# Side-chain replacements in a minibinder against toxin CcdB

The target is toxin CcdB from Mesorhizobium.

Target sequence: MARYDVFAGRVEGSYLLDVQSDLLDDFKTRVVIPLLPITMTPPPMRKLHPILEINGRKLIMATHLIATVPAKELGESRLNITRHHDDIVAALDMLFQGF

Starting binder: SDYPDFDEKGIDRALEFLEVNAEKVRANRDEPEAPEIARLYLSFLDFYVKMFRKKGRADLVERNRERIERIRRALQEIIQ

All structures and binding changes here are computed predictions, not experimental observations.

## I to M at position 37

The binder's I37, in helix 2, rests against target V11. With methionine there, computed binding is essentially unchanged. M37 also reaches target M40, but binder E33 loses its contacts with V11 and E12, which may cancel any gain. The starting binder remains the working design.

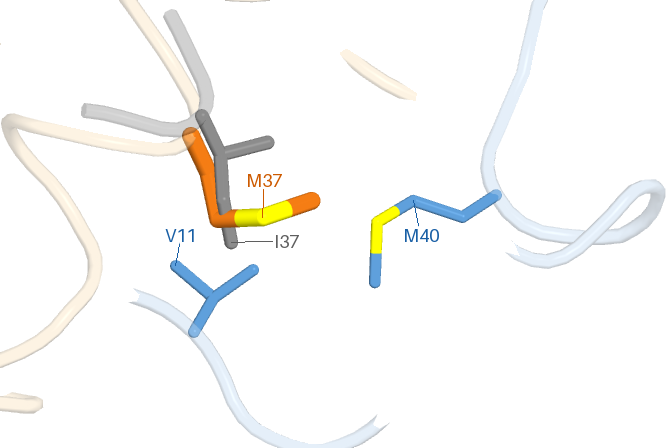
Position 37 changes from I (gray) to M (orange) beside target V11 and M40 (blue). Here and below, any dashes link polar atoms that lie close in one sampled model; a bond that most other predictions lack is treated as absent in the text.

## A to S at position 14

Binder A14, in helix 1, only grazes target P43. Serine is predicted to boost binding and joins the working design. It makes the same glancing contact, so the interface offers no clear explanation.

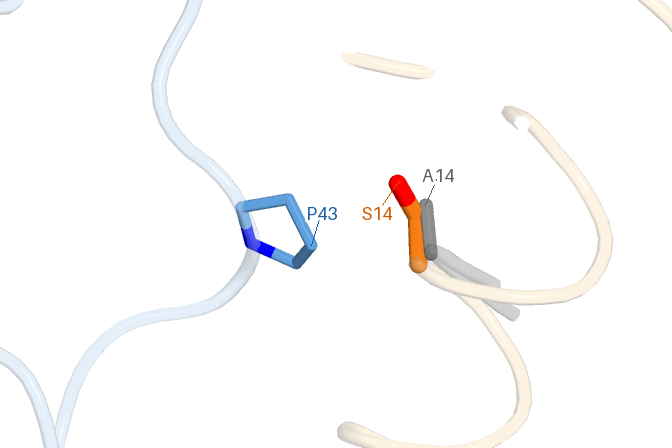
A to S at position 14, near target P43.

## L to M at position 40, F to Y at position 44

In helix 2, binder L40 touches target L36 and M40, while binder F44 lies against L36, T41, P42 and H64. This variant comes out behind in the prediction and is dropped. The methionine adds target L65, and the tyrosine trades L36 for H49. A hydroxyl may fit poorly near that leucine, though either replacement could be responsible.

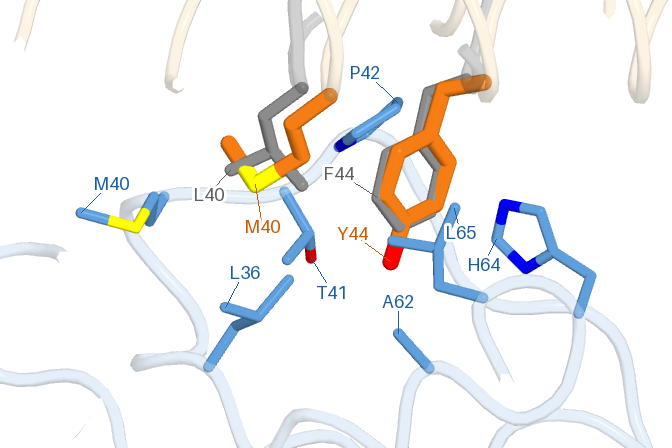
L to M at position 40 and F to Y at position 44, with target L36, M40, T41, P42, A62, H64 and L65.

## E to I at position 33, Y to F at position 48

Binder E33 touches target V11 and hydrogen-bonds to the backbone of E12, close to that residue's negative charge. Binder Y48 contacts target P43 and bonds to its backbone. Computed binding goes down, so neither replacement stays. I33 retains only V11, and F48 has no lasting target contact. Losing the tyrosine hydroxyl is a plausible cause, but it is not tested alone.

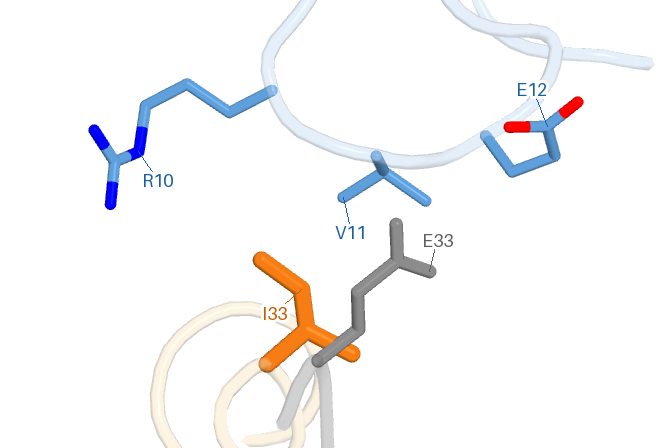
E to I at position 33, beside target R10, V11 and E12.

## F to W at position 17

From helix 1, binder F17 covers the target loop from M40 to P43. Tryptophan comes out ahead in the prediction and is carried forward. It touches the same residues, while binder E33 and Y41 lose their hydrogen bonds to the target backbone. The larger ring probably covers this proline-rich surface more fully.

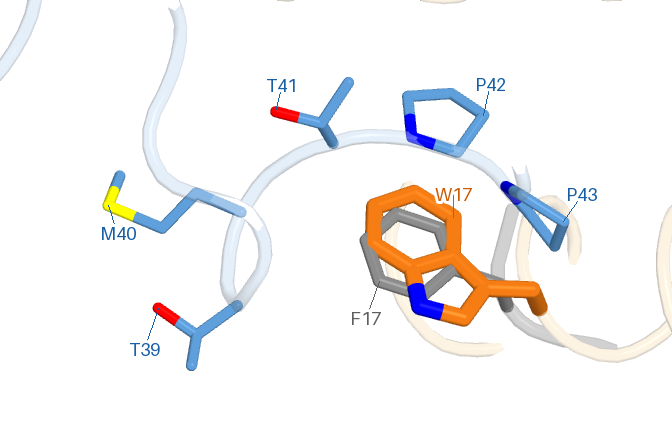
F to W at position 17, against target T39 through P43.

## Y to K at positions 3 and 48, E to R at positions 33 and 36

Binder Y3, in the N-terminal loop, contacts target P44, M45, R46 and I51 and bonds to the H49 backbone. In helix 2, E33 touches target V11, E36 meets V11 and forms a salt bridge with R10, and Y48 sits on P42 and P43.

Computed binding falls sharply, and the working design stays as it is. K3 has no stable target contact. R33 gains a salt bridge with target E12, R36 swaps the bridge to R10 for a backbone bond, and K48 still bonds to the P43 backbone. Losing the ring at position 3 looks costly, especially with a positive charge placed near target R46, but the replacements cannot be separated.

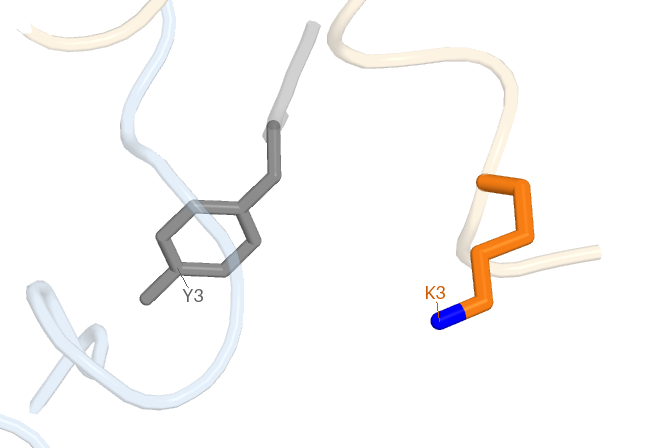
Y to K at position 3, with the earlier binder overlaid on the new pose and no target residue near enough to draw.

## P to A at position 4, W to Q at position 17

Binder P4 touches target P43, and binder W17 spans target M40 to P43. Together the replacements are predicted to boost binding, and both are kept.

Q17 touches only P42, but A4 adds M45 and uses its backbone to hydrogen-bond with target R46 and the P44 backbone. Binder S1, N21 and E33 also gain hydrogen bonds. Unlike proline, alanine has a backbone NH to donate, so better loop pairing may outweigh the missing tryptophan ring.

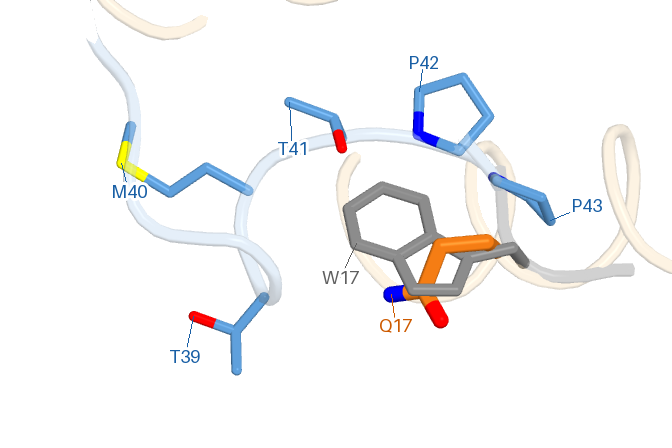
W to Q at position 17, beside target T39 through P43.

## Y to W at position 3, R to W at 13, I to V at 37, S to T at 43

Binder Y3 lies against target P44, R46 and I51, and binder I37 against V11. The binder's R13 just brushes target P43, as its S43 does H64 and L65. The variant comes out far behind in the prediction and is discarded. It has no reliably modelled binding position, so contacts cannot identify the cause. Crowding by the tryptophans is only a guess.

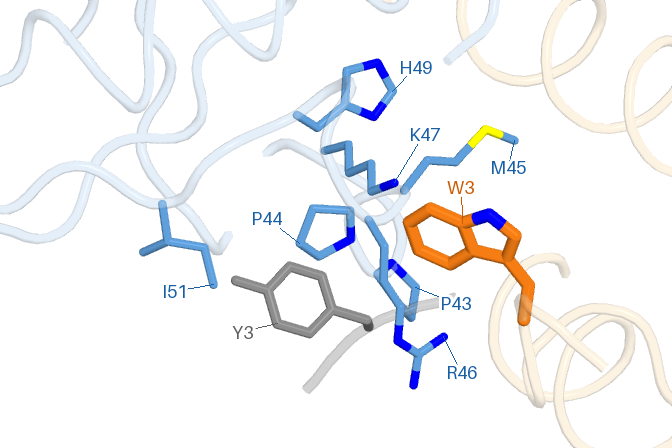
Y to W at position 3, overlaid on the earlier design's pose with target P43 through K47, H49 and I51.

## F to M at position 44

Binder F44 sits among target L36, T41, P42, A62 and H64. Methionine is predicted to diminish binding greatly, so phenylalanine stays. M44 no longer reaches L36 or A62, and binder E33 loses its hold on V11 and E12. A thin, flexible chain probably fills this site less well than a flat ring.

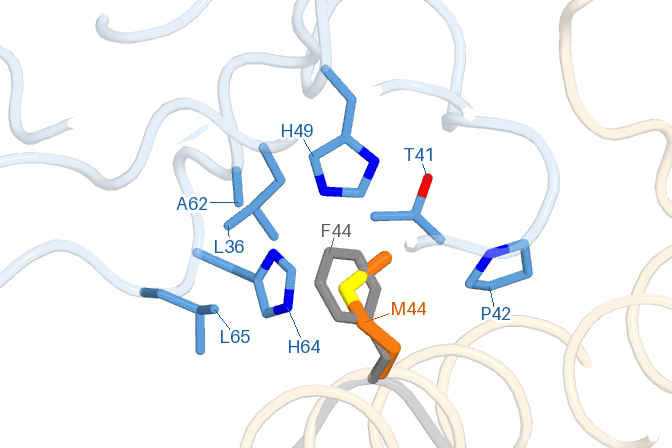
F to M at position 44, among target L36, T41, P42, H49, A62, H64 and L65.

## A to F at position 4, Q to W at 17, V to A at 25, L to I at 40

Binder A4 touches target P43 and M45 and bonds to P44 and R46. The binder's Q17 meets target P42, its L40 meets L36, and its V25 has no regular target partner. Computed binding goes up, and this variant becomes the working design.

F4 preserves the backbone bonds while adding side-chain contact with P44. W17 regains target M40 and T41 and bonds to the T41 backbone. I40 still touches L36, and A25 stays off the interface. The added rings are the likeliest contributors, although no replacement is isolated here.

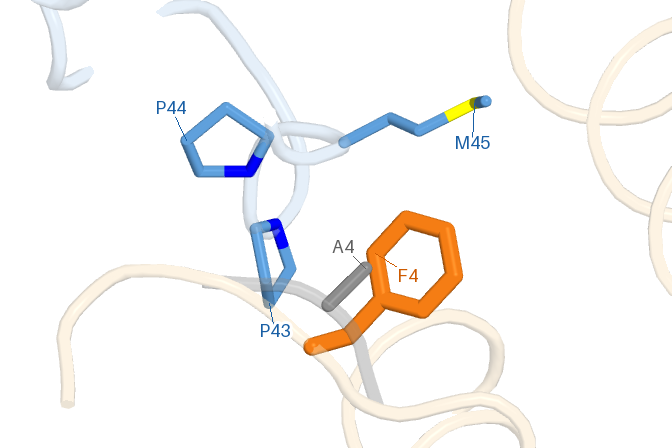
A to F at position 4, against target P43, P44 and M45.

## F to H at position 6

Binder F6, in the N-terminal loop, leans on target M45. With histidine, computed binding drops steeply, and the replacement is rejected. H6 hardly reaches M45, binder F4 loses its packing against P44 and M45, and binder D2 leaves I51. The smaller, more polar ring seems to loosen a hydrophobic cluster that supports the loop.

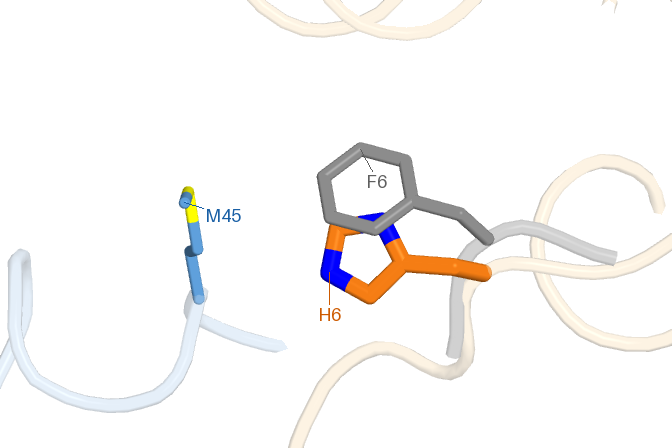
F to H at position 6, next to target M45.

## E to L at position 33

Binder E33 touches target V11 and E12 and bonds to the E12 backbone despite their like charges. Leucine leaves predicted binding about level and is not adopted. L33 merely skims R10 and V11, so relief from repulsion may offset the lost contacts.

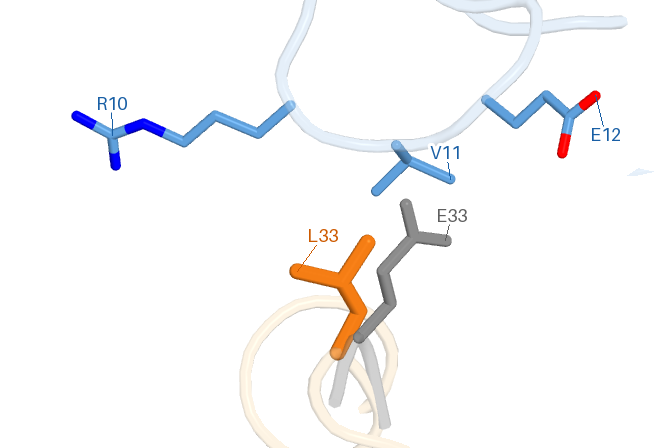
E to L at position 33, near target R10, V11 and E12.

## E to K at position 36

Binder E36 now rests on target R10 and V11 without a salt bridge. Reversing its charge makes little difference to computed binding, and glutamate stays. K36 keeps V11 and bonds to the R10 backbone, suggesting that charge matters little here.

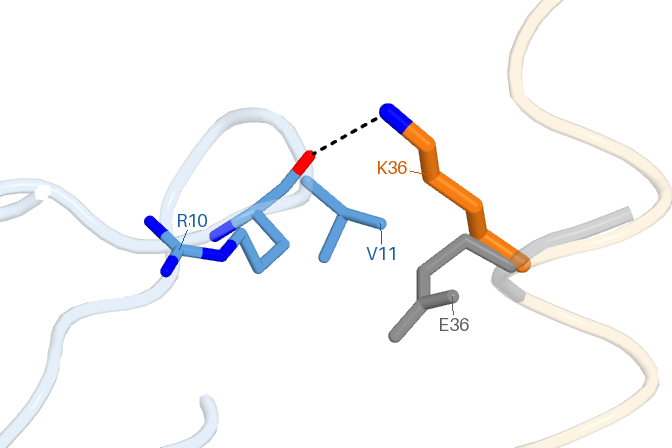
E to K at position 36, beside target R10 and V11.

## E to L at position 36

The same binder glutamate, against target R10 and V11, becomes leucine. Predicted binding holds roughly steady, leaving the working design unchanged. L36 touches the same residues, consistent with a tolerant edge of the interface.

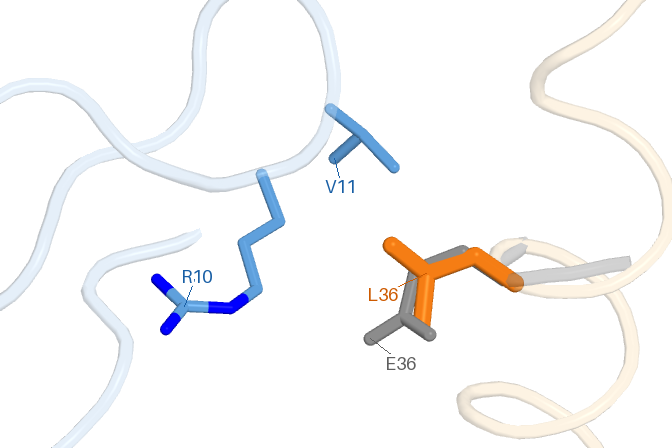
E to L at position 36, beside target R10 and V11.

## D to E at position 2, F to Y at 4, L to A at 18, E to Q at 33

Binder D2 touches target I51, F4 covers target P43 to M45, L18 meets target P42, and E33 contacts target V11 and E12. The combination is predicted to diminish binding severely and is set aside.

E2 keeps I51, and Q33 keeps V11 and the E12 backbone bond. Y4 retains its backbone bonds but no longer packs against P44 or M45, while A18 loses P42. Thinner hydrophobic cover on this loop is a likely cause, though the blame cannot be assigned to one replacement.

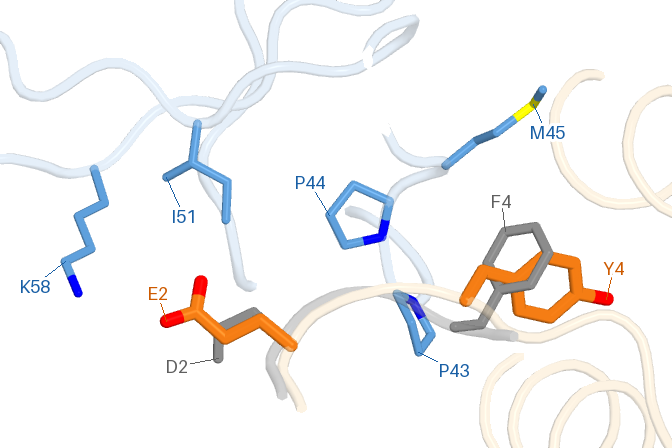
D to E at position 2 and F to Y at position 4, with target P43, P44, M45, I51 and K58.

## F to M at position 44, alongside F4, W17 and I40

In this background, binder F44 touches target L36, T41, P42, H49 and H64. Computed binding goes down with methionine, so F44 remains. M44 loses L36 and T41, binder W17 loses its bond to T41, and binder Y48 parts from H49. The ring apparently both fills its site and steadies its neighbours.

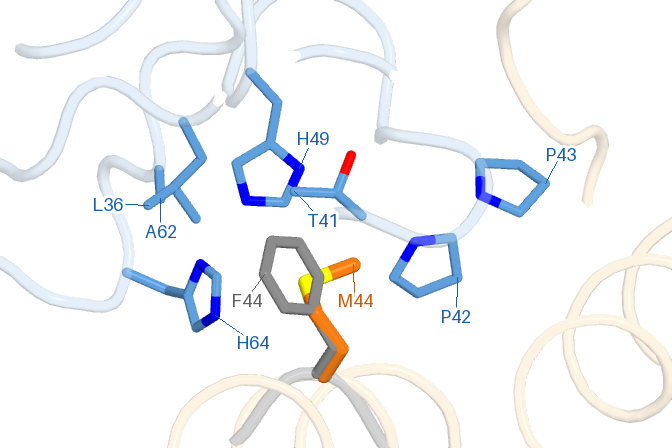
F to M at position 44, among target L36, T41, P42, P43, H49, A62 and H64.

## The resulting design

The best design carries P to F at position 4, A to S at 14, F to W at 17, V to A at 25 and L to I at 40. It comes out far ahead of the start in the prediction, with a confidently modelled interface.

Final binder: SDYFDFDEKGIDRSLEWLEVNAEKARANRDEPEAPEIARIYLSFLDFYVKMFRKKGRADLVERNRERIERIRRALQEIIQ

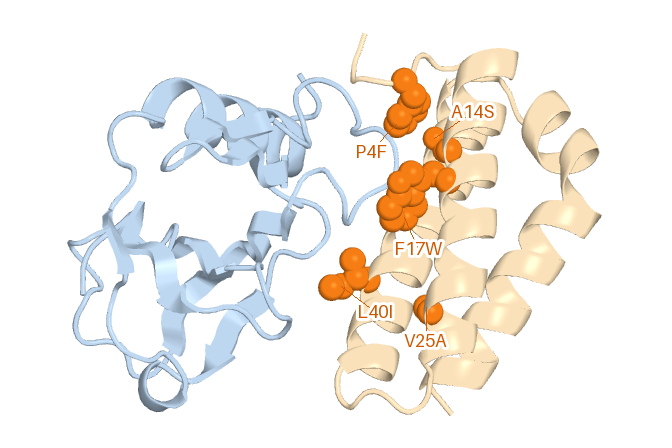
The final complex, with the target pale blue, the binder pale orange and side chains that differ from the start as orange spheres.

## What the predictions favor

The predictions favor aromatic and hydrophobic cover along the target loop from M40 to M45. The clearest single-replacement evidence supports binder F6 against target M45, F44 between target L36, P42 and H64, and W17 over target M40 to P42. Binder F47 and M51 also contact M45 but are untested.

Combined replacements give less certain support for binder Y3 near target I51, L18 on P42, and Y48 bonding to the P43 backbone. Position 4 appears to suit a nonpolar residue with a free backbone NH for pairing with P44. Serine at 14 is favored for unclear reasons.

Binder positions 33, 36 and 37, facing target R10 to E12, tolerate the single replacements tried without a predicted gain. The changes to avoid are histidine at 6 and methionine at 44, with caution also warranted over tyrosine at 4 or 44 and replacing Y3 or Y48.